Mutating a nanobody against a BrnT family toxin

Target, a BrnT family toxin from Acidobacteriaceae: MLVSSIAGVLNSAAANIYNVYTLRGQMNAVFLYHGQQFTWDLEKAATNLAKHGVAFEHACEVFFDPFVRIEDGGTDEEQREAAIGLTEDWNVLYVIHLMREGETIRIVSARIATAQERRRYEDE

Starting nanobody: QVQLVESGGGLVQAGGSLRLSCAASRSILRGYSVGWYRQAPGKQRELVADISTGGSTNYADSVKGRFTIARDNAKNTAYLQMNSLKPEDTAVYYCNALGPYPVLRNLWGQGTQVTVSS

The predicted pose of the binder on its target:
């Protein structure tokens, strides 16, 4: 029993960390990606993947695009930000998110950018 | 790329006033704390004033009571009102913004010259 921990050792020195927790009846992911903490609602992530074909793990990549465009993504009722940026596989995404305590980024939705959104990204 | 652009510097007589502006090229300053720094020739860059995302302010002792920092998130701009200027306030003034995004965390402007003649 005590020796099984050897089988769990990761081969990557910079492995990203993914955990799940429950808060107020909602299942949440915590995903540490290149030193930045991201969170999201797991049910929302599944719905978003089914609807838009974008995993929230891939959406995290846009925040490491040096040319990411940040703009207002909220309504009058809720303060949200939008990030328009490239993934490693060269897709331009539109990612609605919130900034939370401890510099955590909470992903709300992610999809392929529209032509108009892509033009805003490319104009800078 | 997000750029910070300072304006409002210039030459002013001792006892006069200037208002510096720091505008971001994108609508992002809402999530950023903003600071003004200054650097006189041959001196280290020093903090003058800062303002948090929530509006809390902090001032260097040398400028308390004379300078006021403010932010206008709707205009994506921060301001430094400088009153009762002294020759010792002569420096290049730089705007700095610290934010939450890994690739846009620490932003600096190019600086604006303030010269206070006696």
């Amino acid at each position: 029993m005590l020796v099984s921990s050897i089988a769990g050792v990761l081969n990557s020195a910079a492995a990203n960390i993914y955990n799940v927790y429950t808060l107020r009846g909602q299942m949440n992911a915590v995903f540490l990606y290149h030193g930045q903490q991201f969170t999201w609602d797991l049910e929302k992530a599944a719905t978003n993947l089914a609807k838009h074909g974008v995993a929230f793990e891939h959406a995290c990549e846009v925040f490491f695009d040096p040319f990411v465009r940040i703009e207002d993504g909220g309504t009058d009722e809720e303060q949200r930000e939008a990030a328009i940026g490239l993934t490693e596989d060269w897709n331009v995404l539109y990612v609605i998110h919130l900034m939370r305590e401890g510099e955590t980024i909470r992903i709300v939705s992610a999809r392929i950018a529209t032509a108009q959104e892509r033009r805003r990204y490319e104009d800078e | 790329q997000v750029q910070l652009v300072e304006s409002g510097g210039g030459l002013v007589q001792a006892g006069g006033s200037l208002r510096l502006s720091c505008a971001a090229s994108r609508s992002i300053l809402r999530g950023y704390s903003v600071g003004w720094y200054r650097q006189a020739p041959g001196k280290q860059r020093e903090l003058v004033a800062d303002i948090s995302t929530g509006g809390s302010t902090n001032y260097a002792d040398s400028v308390k009571g004379r300078f006021t920092i403010a932010r206008d998130n709707a205009k994506n701009t921060a301001y430094l009102q400088m009153n009762s200027l002294k020759p010792e306030d002569t420096a290049v003034y730089y705007c700095n913004a610290l934010g939450p995004y890994p690739v846009l965390r620490n932003l600096w402007g190019q600086g604006t010259q303030v010269t206070v003649s006696s």

The site combined a hydrophobic patch (target Phe63, Phe64, Val68, Ile70 and Met99) with an acidic edge (Glu71, Asp72 and Glu81). The nanobody's CDR3 loop covered the patch, while CDR1 lay by target Arg69, Ile70 and Glu81. Numbering is sequential along each chain, without an antibody scheme.

All structures and changes in binding here were computed, not measured. Each candidate added nanobody mutations to the best design so far, the incumbent, and was compared with it.

The first candidate combined R26S and Y101F. Arg26 had formed a salt bridge with target Glu124, while Tyr101 sat in the patch and hydrogen-bonded to target His97. The result was expected to be a much weaker binder, with no reliable bound structure. Losing the tyrosine hydroxyl may have been responsible, though the mutations were not separated.

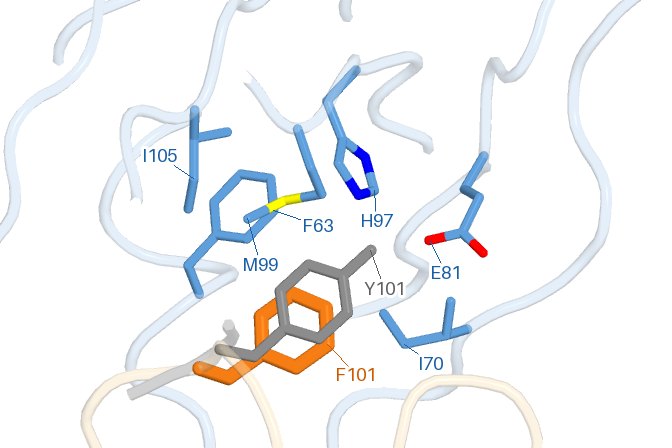
Y101F near target Phe63, Ile70 and His97, with the old side chain gray, the new one orange and target residues blue. In every panel, a dashed line is a polar contact in that particular model; the discussion ignores those that don't recur across predictions.

Next came S27A, I28T and L104K. Ser27 had no steady contact, Ile28 touched target Ile70, and Leu104 touched target Val68. The prediction was a far weaker binder that could not be placed confidently. Both hydrophobic contacts probably suffered from the more polar replacements.

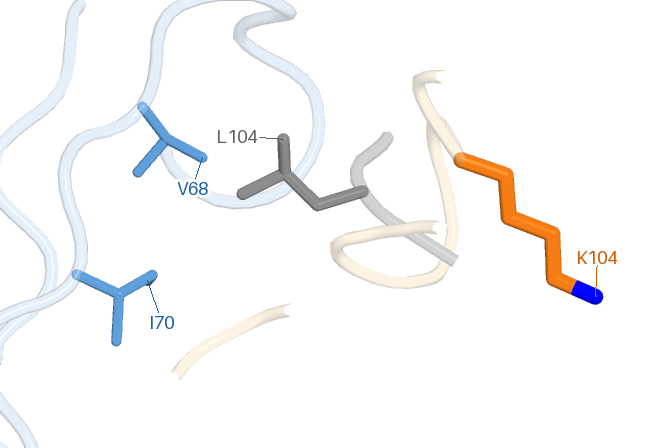
L104K beside target Val68 and Ile70.

Y101R and P102Y replaced the tyrosine in the patch and a proline resting against target Gln36, Phe63 and Phe64. Much weaker binding was expected, and no dependable pose emerged. A charge among hydrophobic residues, or a bulky ring next door, could have disrupted the fit.

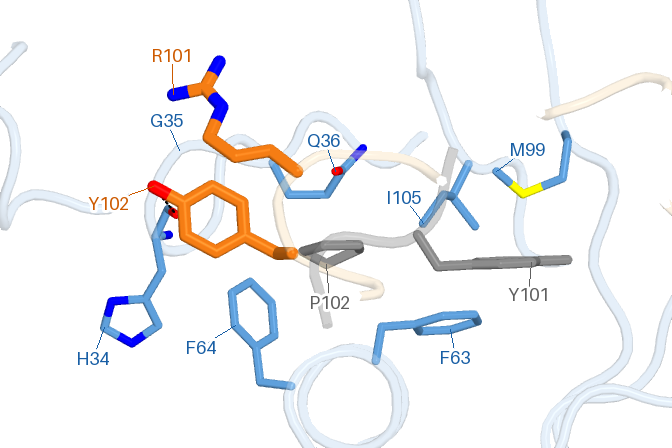
Y101R and P102Y near target Gln36, Phe63, Phe64 and Met99.

Another candidate carried I28L, Y101F and V103I. Ile28 had touched target Ile70, Tyr101 had bonded to His97, and Val103 had lain against target Phe64, Asp65 and Pro66. It was expected to be a far weaker binder, its placement uncertain. The missing hydroxyl was again a suspect, although altered side-chain shapes could also have mattered.

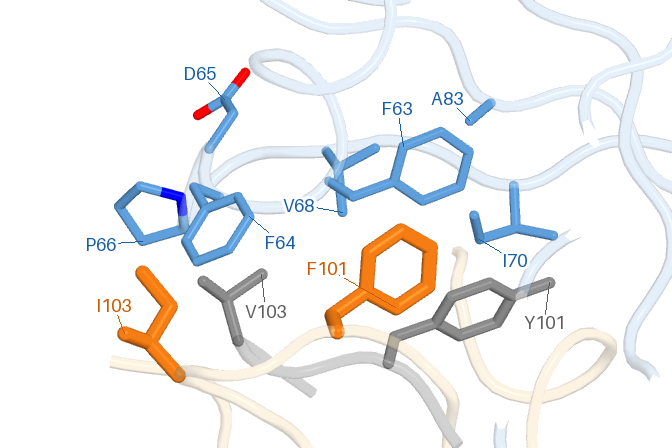
Y101F and V103I near target Phe63, Phe64, Pro66 and Ile70.

I28R, V103P and R105H changed the same Ile28 and Val103, plus an arginine that bonded to target Gln36 and paired with target Glu103. This candidate was expected to be a stronger binder and became the incumbent. Arg28 kept the Ile70 contact, extended along target Glu71 and Asp72, and formed a salt bridge with Glu81. Pro103 added target Phe63, His105 had no steady partner, and binder Arg26 gained hydrogen bonds to the target backbone. Arginine's long stem and charged tip plausibly suited the boundary between patch and acidic edge, but no single mutation could be credited.

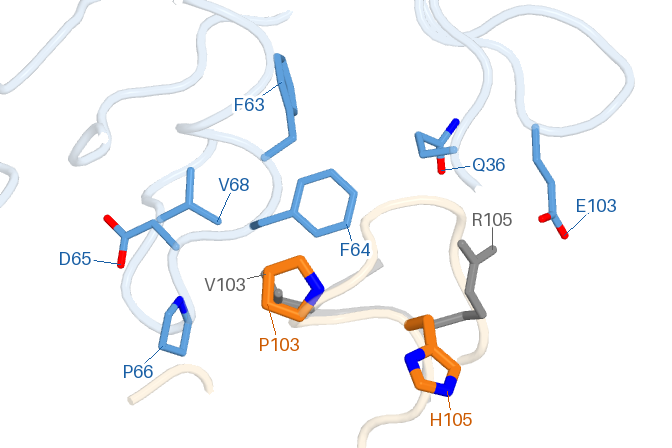
V103P and R105H near target Gln36, Phe63, Phe64 and Glu103.

R30S and L104F followed. Arg30 had touched target Gln79 and paired with Glu81, while Leu104 rested on target Val68. A much weaker binder was predicted, without a trustworthy pose. A lost salt bridge or crowding by the ring could explain it.

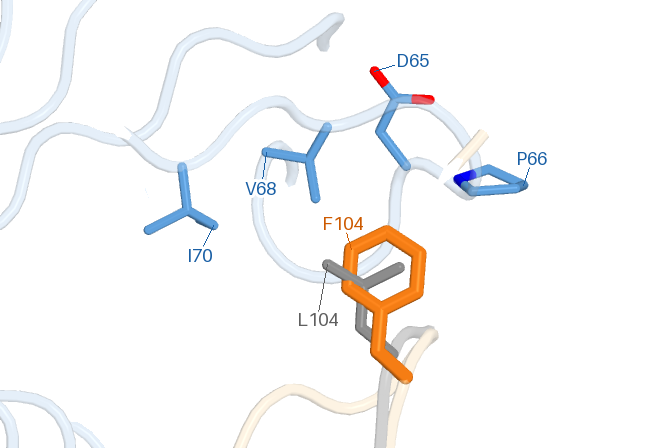
L104F near target Pro66, Val68 and Ile70.

R28E, Y101G and P102I altered the arginine at the acidic edge, the tyrosine in the patch and the proline against target Gln36 and Phe64. Binding was expected to be far weaker, and the complex was unresolved. Glutamate probably repelled the acidic edge, while glycine offered nothing to replace the ring.

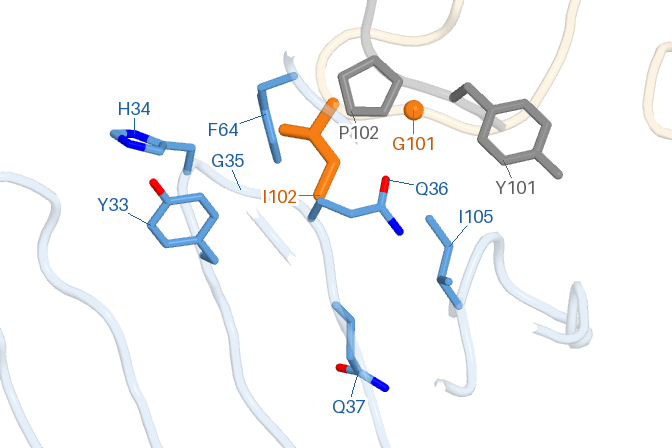
Y101G and P102I, laid onto the incumbent's pose, near target Gln36, Phe64 and Ile105.

R30H with L104F revisited the residues touching target Gln79, Glu81 and Val68. This too was expected to be a much weaker binder, with no convincing placement. Histidine, shorter and mostly neutral, may have substituted poorly for arginine, but L104F could have accounted for both results involving position 30.

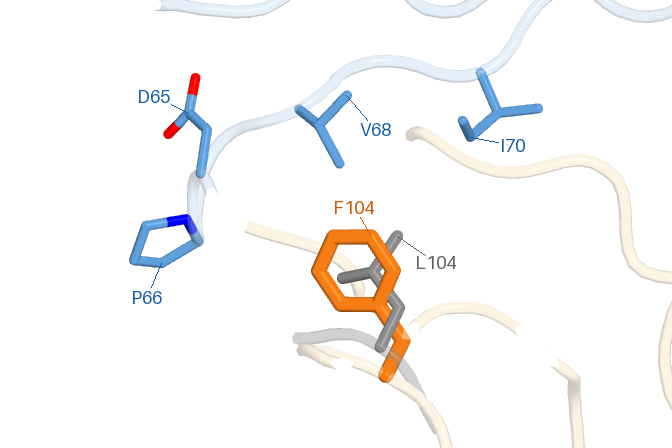
L104F beside target Asp65, Pro66 and Val68.

G31L and N106D changed two residues without steady target contacts. The candidate was expected to be a much stronger binder, and both mutations were carried forward. Leu31 lay against target Glu81 and Met99, while Asp106 still had no steady partner. Filling unused space was a likely explanation, though an indirect contribution from Asp106 remained possible.

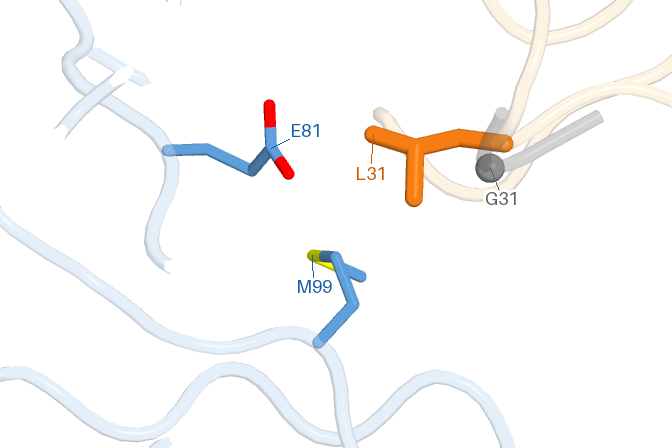
G31L beside target Glu81 and Met99.

R26H was then paired with Y101S. Arg26 had hydrogen-bonded to the backbone of target Phe67, Tyr121 and Asp123, and Tyr101 still occupied the patch. Far weaker binding was predicted, with no settled pose. Serine was probably too small to cover the patch, and the histidine's share was unclear.

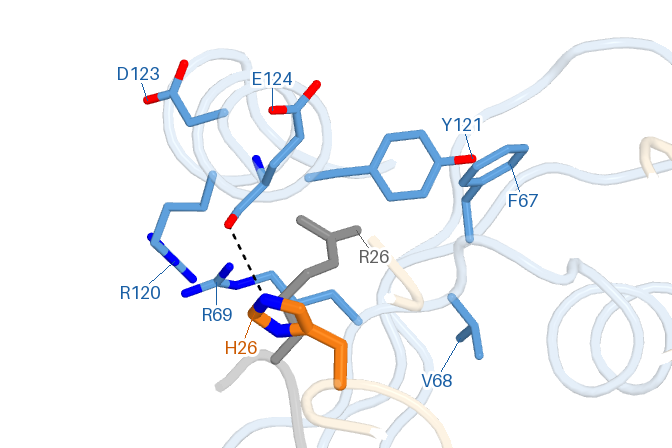
R26H near target Phe67, Arg69, Tyr121 and Asp123.

R28I, L31G and G54S changed the arginine at the acidic edge, the leucine on target Glu81 and Met99, and a CDR2 glycine without steady contacts. The expectation was a much weaker binder, and its position was uncertain. Undoing both recent additions around Glu81 seemed the likeliest cause.

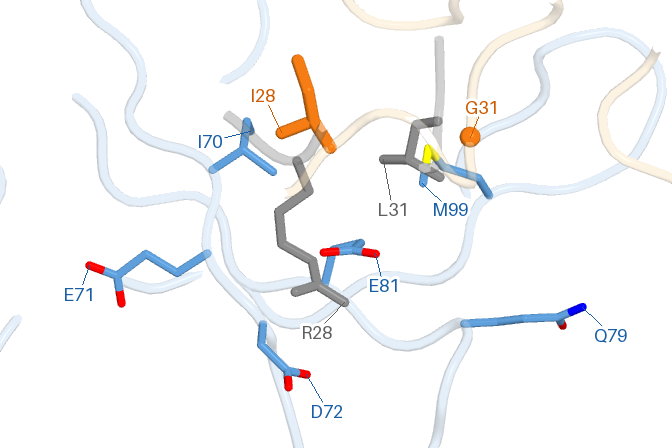
R28I and L31G near target Ile70, Asp72, Glu81 and Met99.

P102K and L104I replaced the proline on target Gln36 and Phe64 and the leucine on Val68. Expected to be a stronger binder, this candidate took over as incumbent. Lys102 touched only Gln36, and Ile104 kept Val68, so the contacts did not explain the gain.

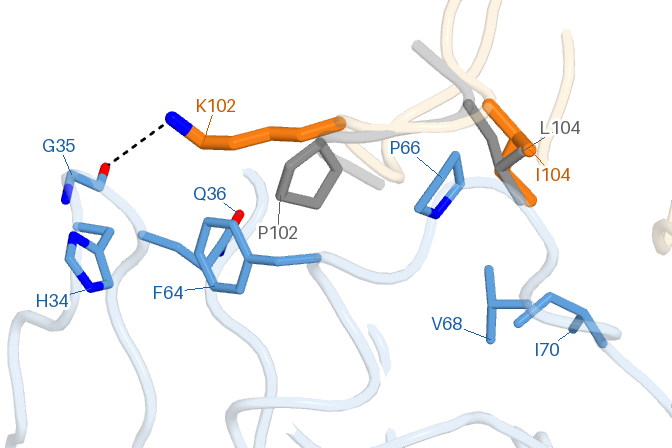
P102K and L104I near target Gln36, Phe64 and Val68.

R26K and L31I changed the arginine bonded to the target backbone and the leucine on target Glu81. A far weaker binder was predicted. Lys26 kept the main-chain bond to target Ile70 and touched Glu124, but lost the other hydrogen bonds, while Ile31 only grazed Glu81. Isoleucine's earlier branching may have spoiled the packing, though lysine could also have contributed.

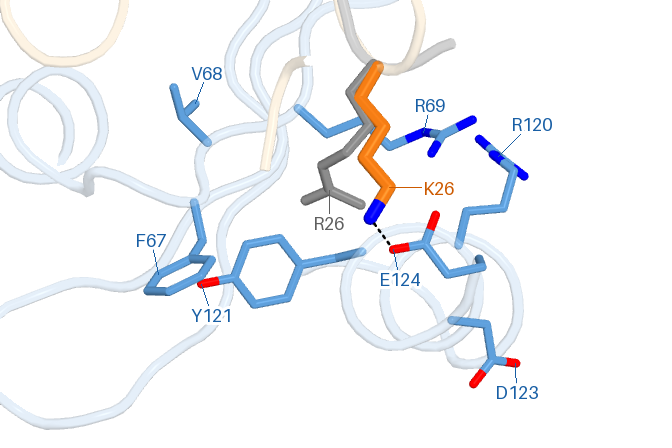
R26K near target Phe67, Tyr121, Asp123 and Glu124.

R28I and I104L restored two starting residues. Arg28 had paired with target Asp72 and Glu81, and Ile104 had touched Val68. This was expected to be a much weaker binder and lacked a reliable pose. Since Leu104 had served in earlier incumbents, the lost salt bridges were the likelier cause.

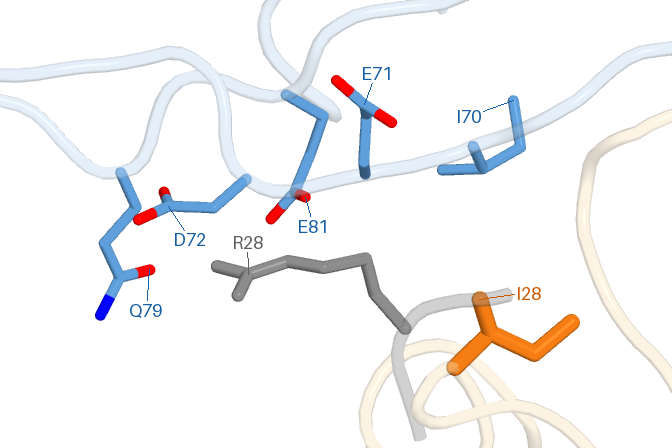
R28I near target Ile70, Asp72 and Glu81.

R26S and S27T changed the backbone-bonding arginine and a serine that brushed target Ile70. Binding was expected to be about the same, so the incumbent stayed. Ser26 retained only the main-chain bond to Ile70, which Thr27 still just brushed. The arginine side chain therefore seemed dispensable here, shifting suspicion toward the partner mutations in earlier candidates that changed position 26.

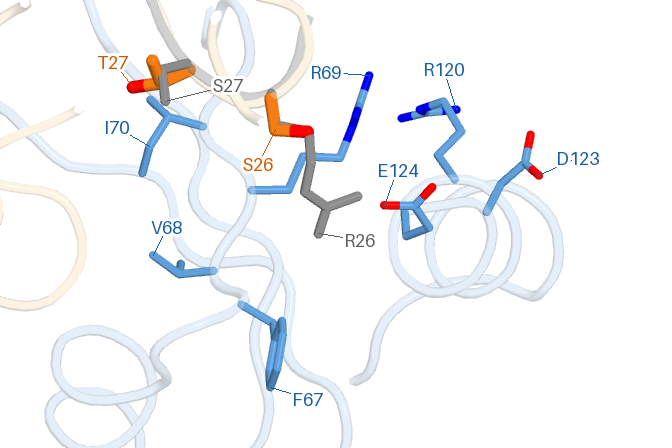
R26S and S27T near target Phe67, Arg69 and Ile70.

The best design carried I28R, G31L, P102K, V103P, L104I, R105H and N106D. It had a confidently modelled interface and was expected to be a much stronger binder than the starting nanobody.

Final sequence: QVQLVESGGGLVQAGGSLRLSCAASRSRLRLYSVGWYRQAPGKQRELVADISTGGSTNYADSVKGRFTIARDNAKNTAYLQMNSLKPEDTAVYYCNALGPYKPIHDLWGQGTQVTVSS

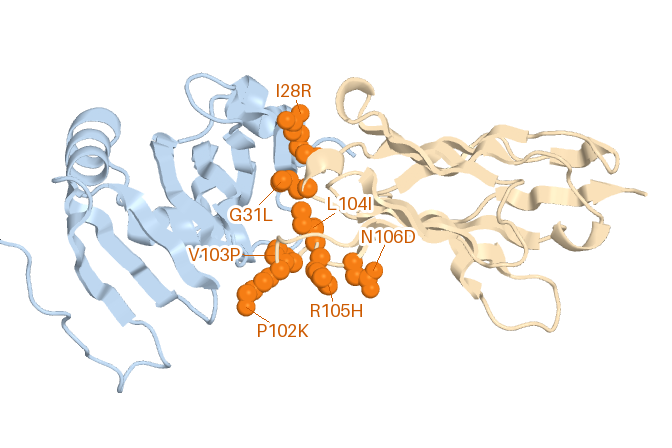
The final complex, with the target pale blue, the binder pale orange and side chains differing from the start as orange spheres.

In CDR1, the predictions favored arginine at binder positions 28 and 30, facing the acidic edge, and leucine at 31 against target Glu81. Position 26 bonded through its main chain and tolerated serine. In CDR3, they favored Tyr101 in the hydrophobic patch with its bond to target His97, proline at 103 against target Phe63 through Pro66, and an aliphatic residue at 104 on Val68. Position 102 accepted lysine.

Because mutations always came in groups, these preferences remained inferences. With that caveat, the predictions argued against removing positive charge near target Glu81, putting glycine or isoleucine at binder position 31, placing lysine or phenylalanine at 104, or replacing Tyr101, even with phenylalanine.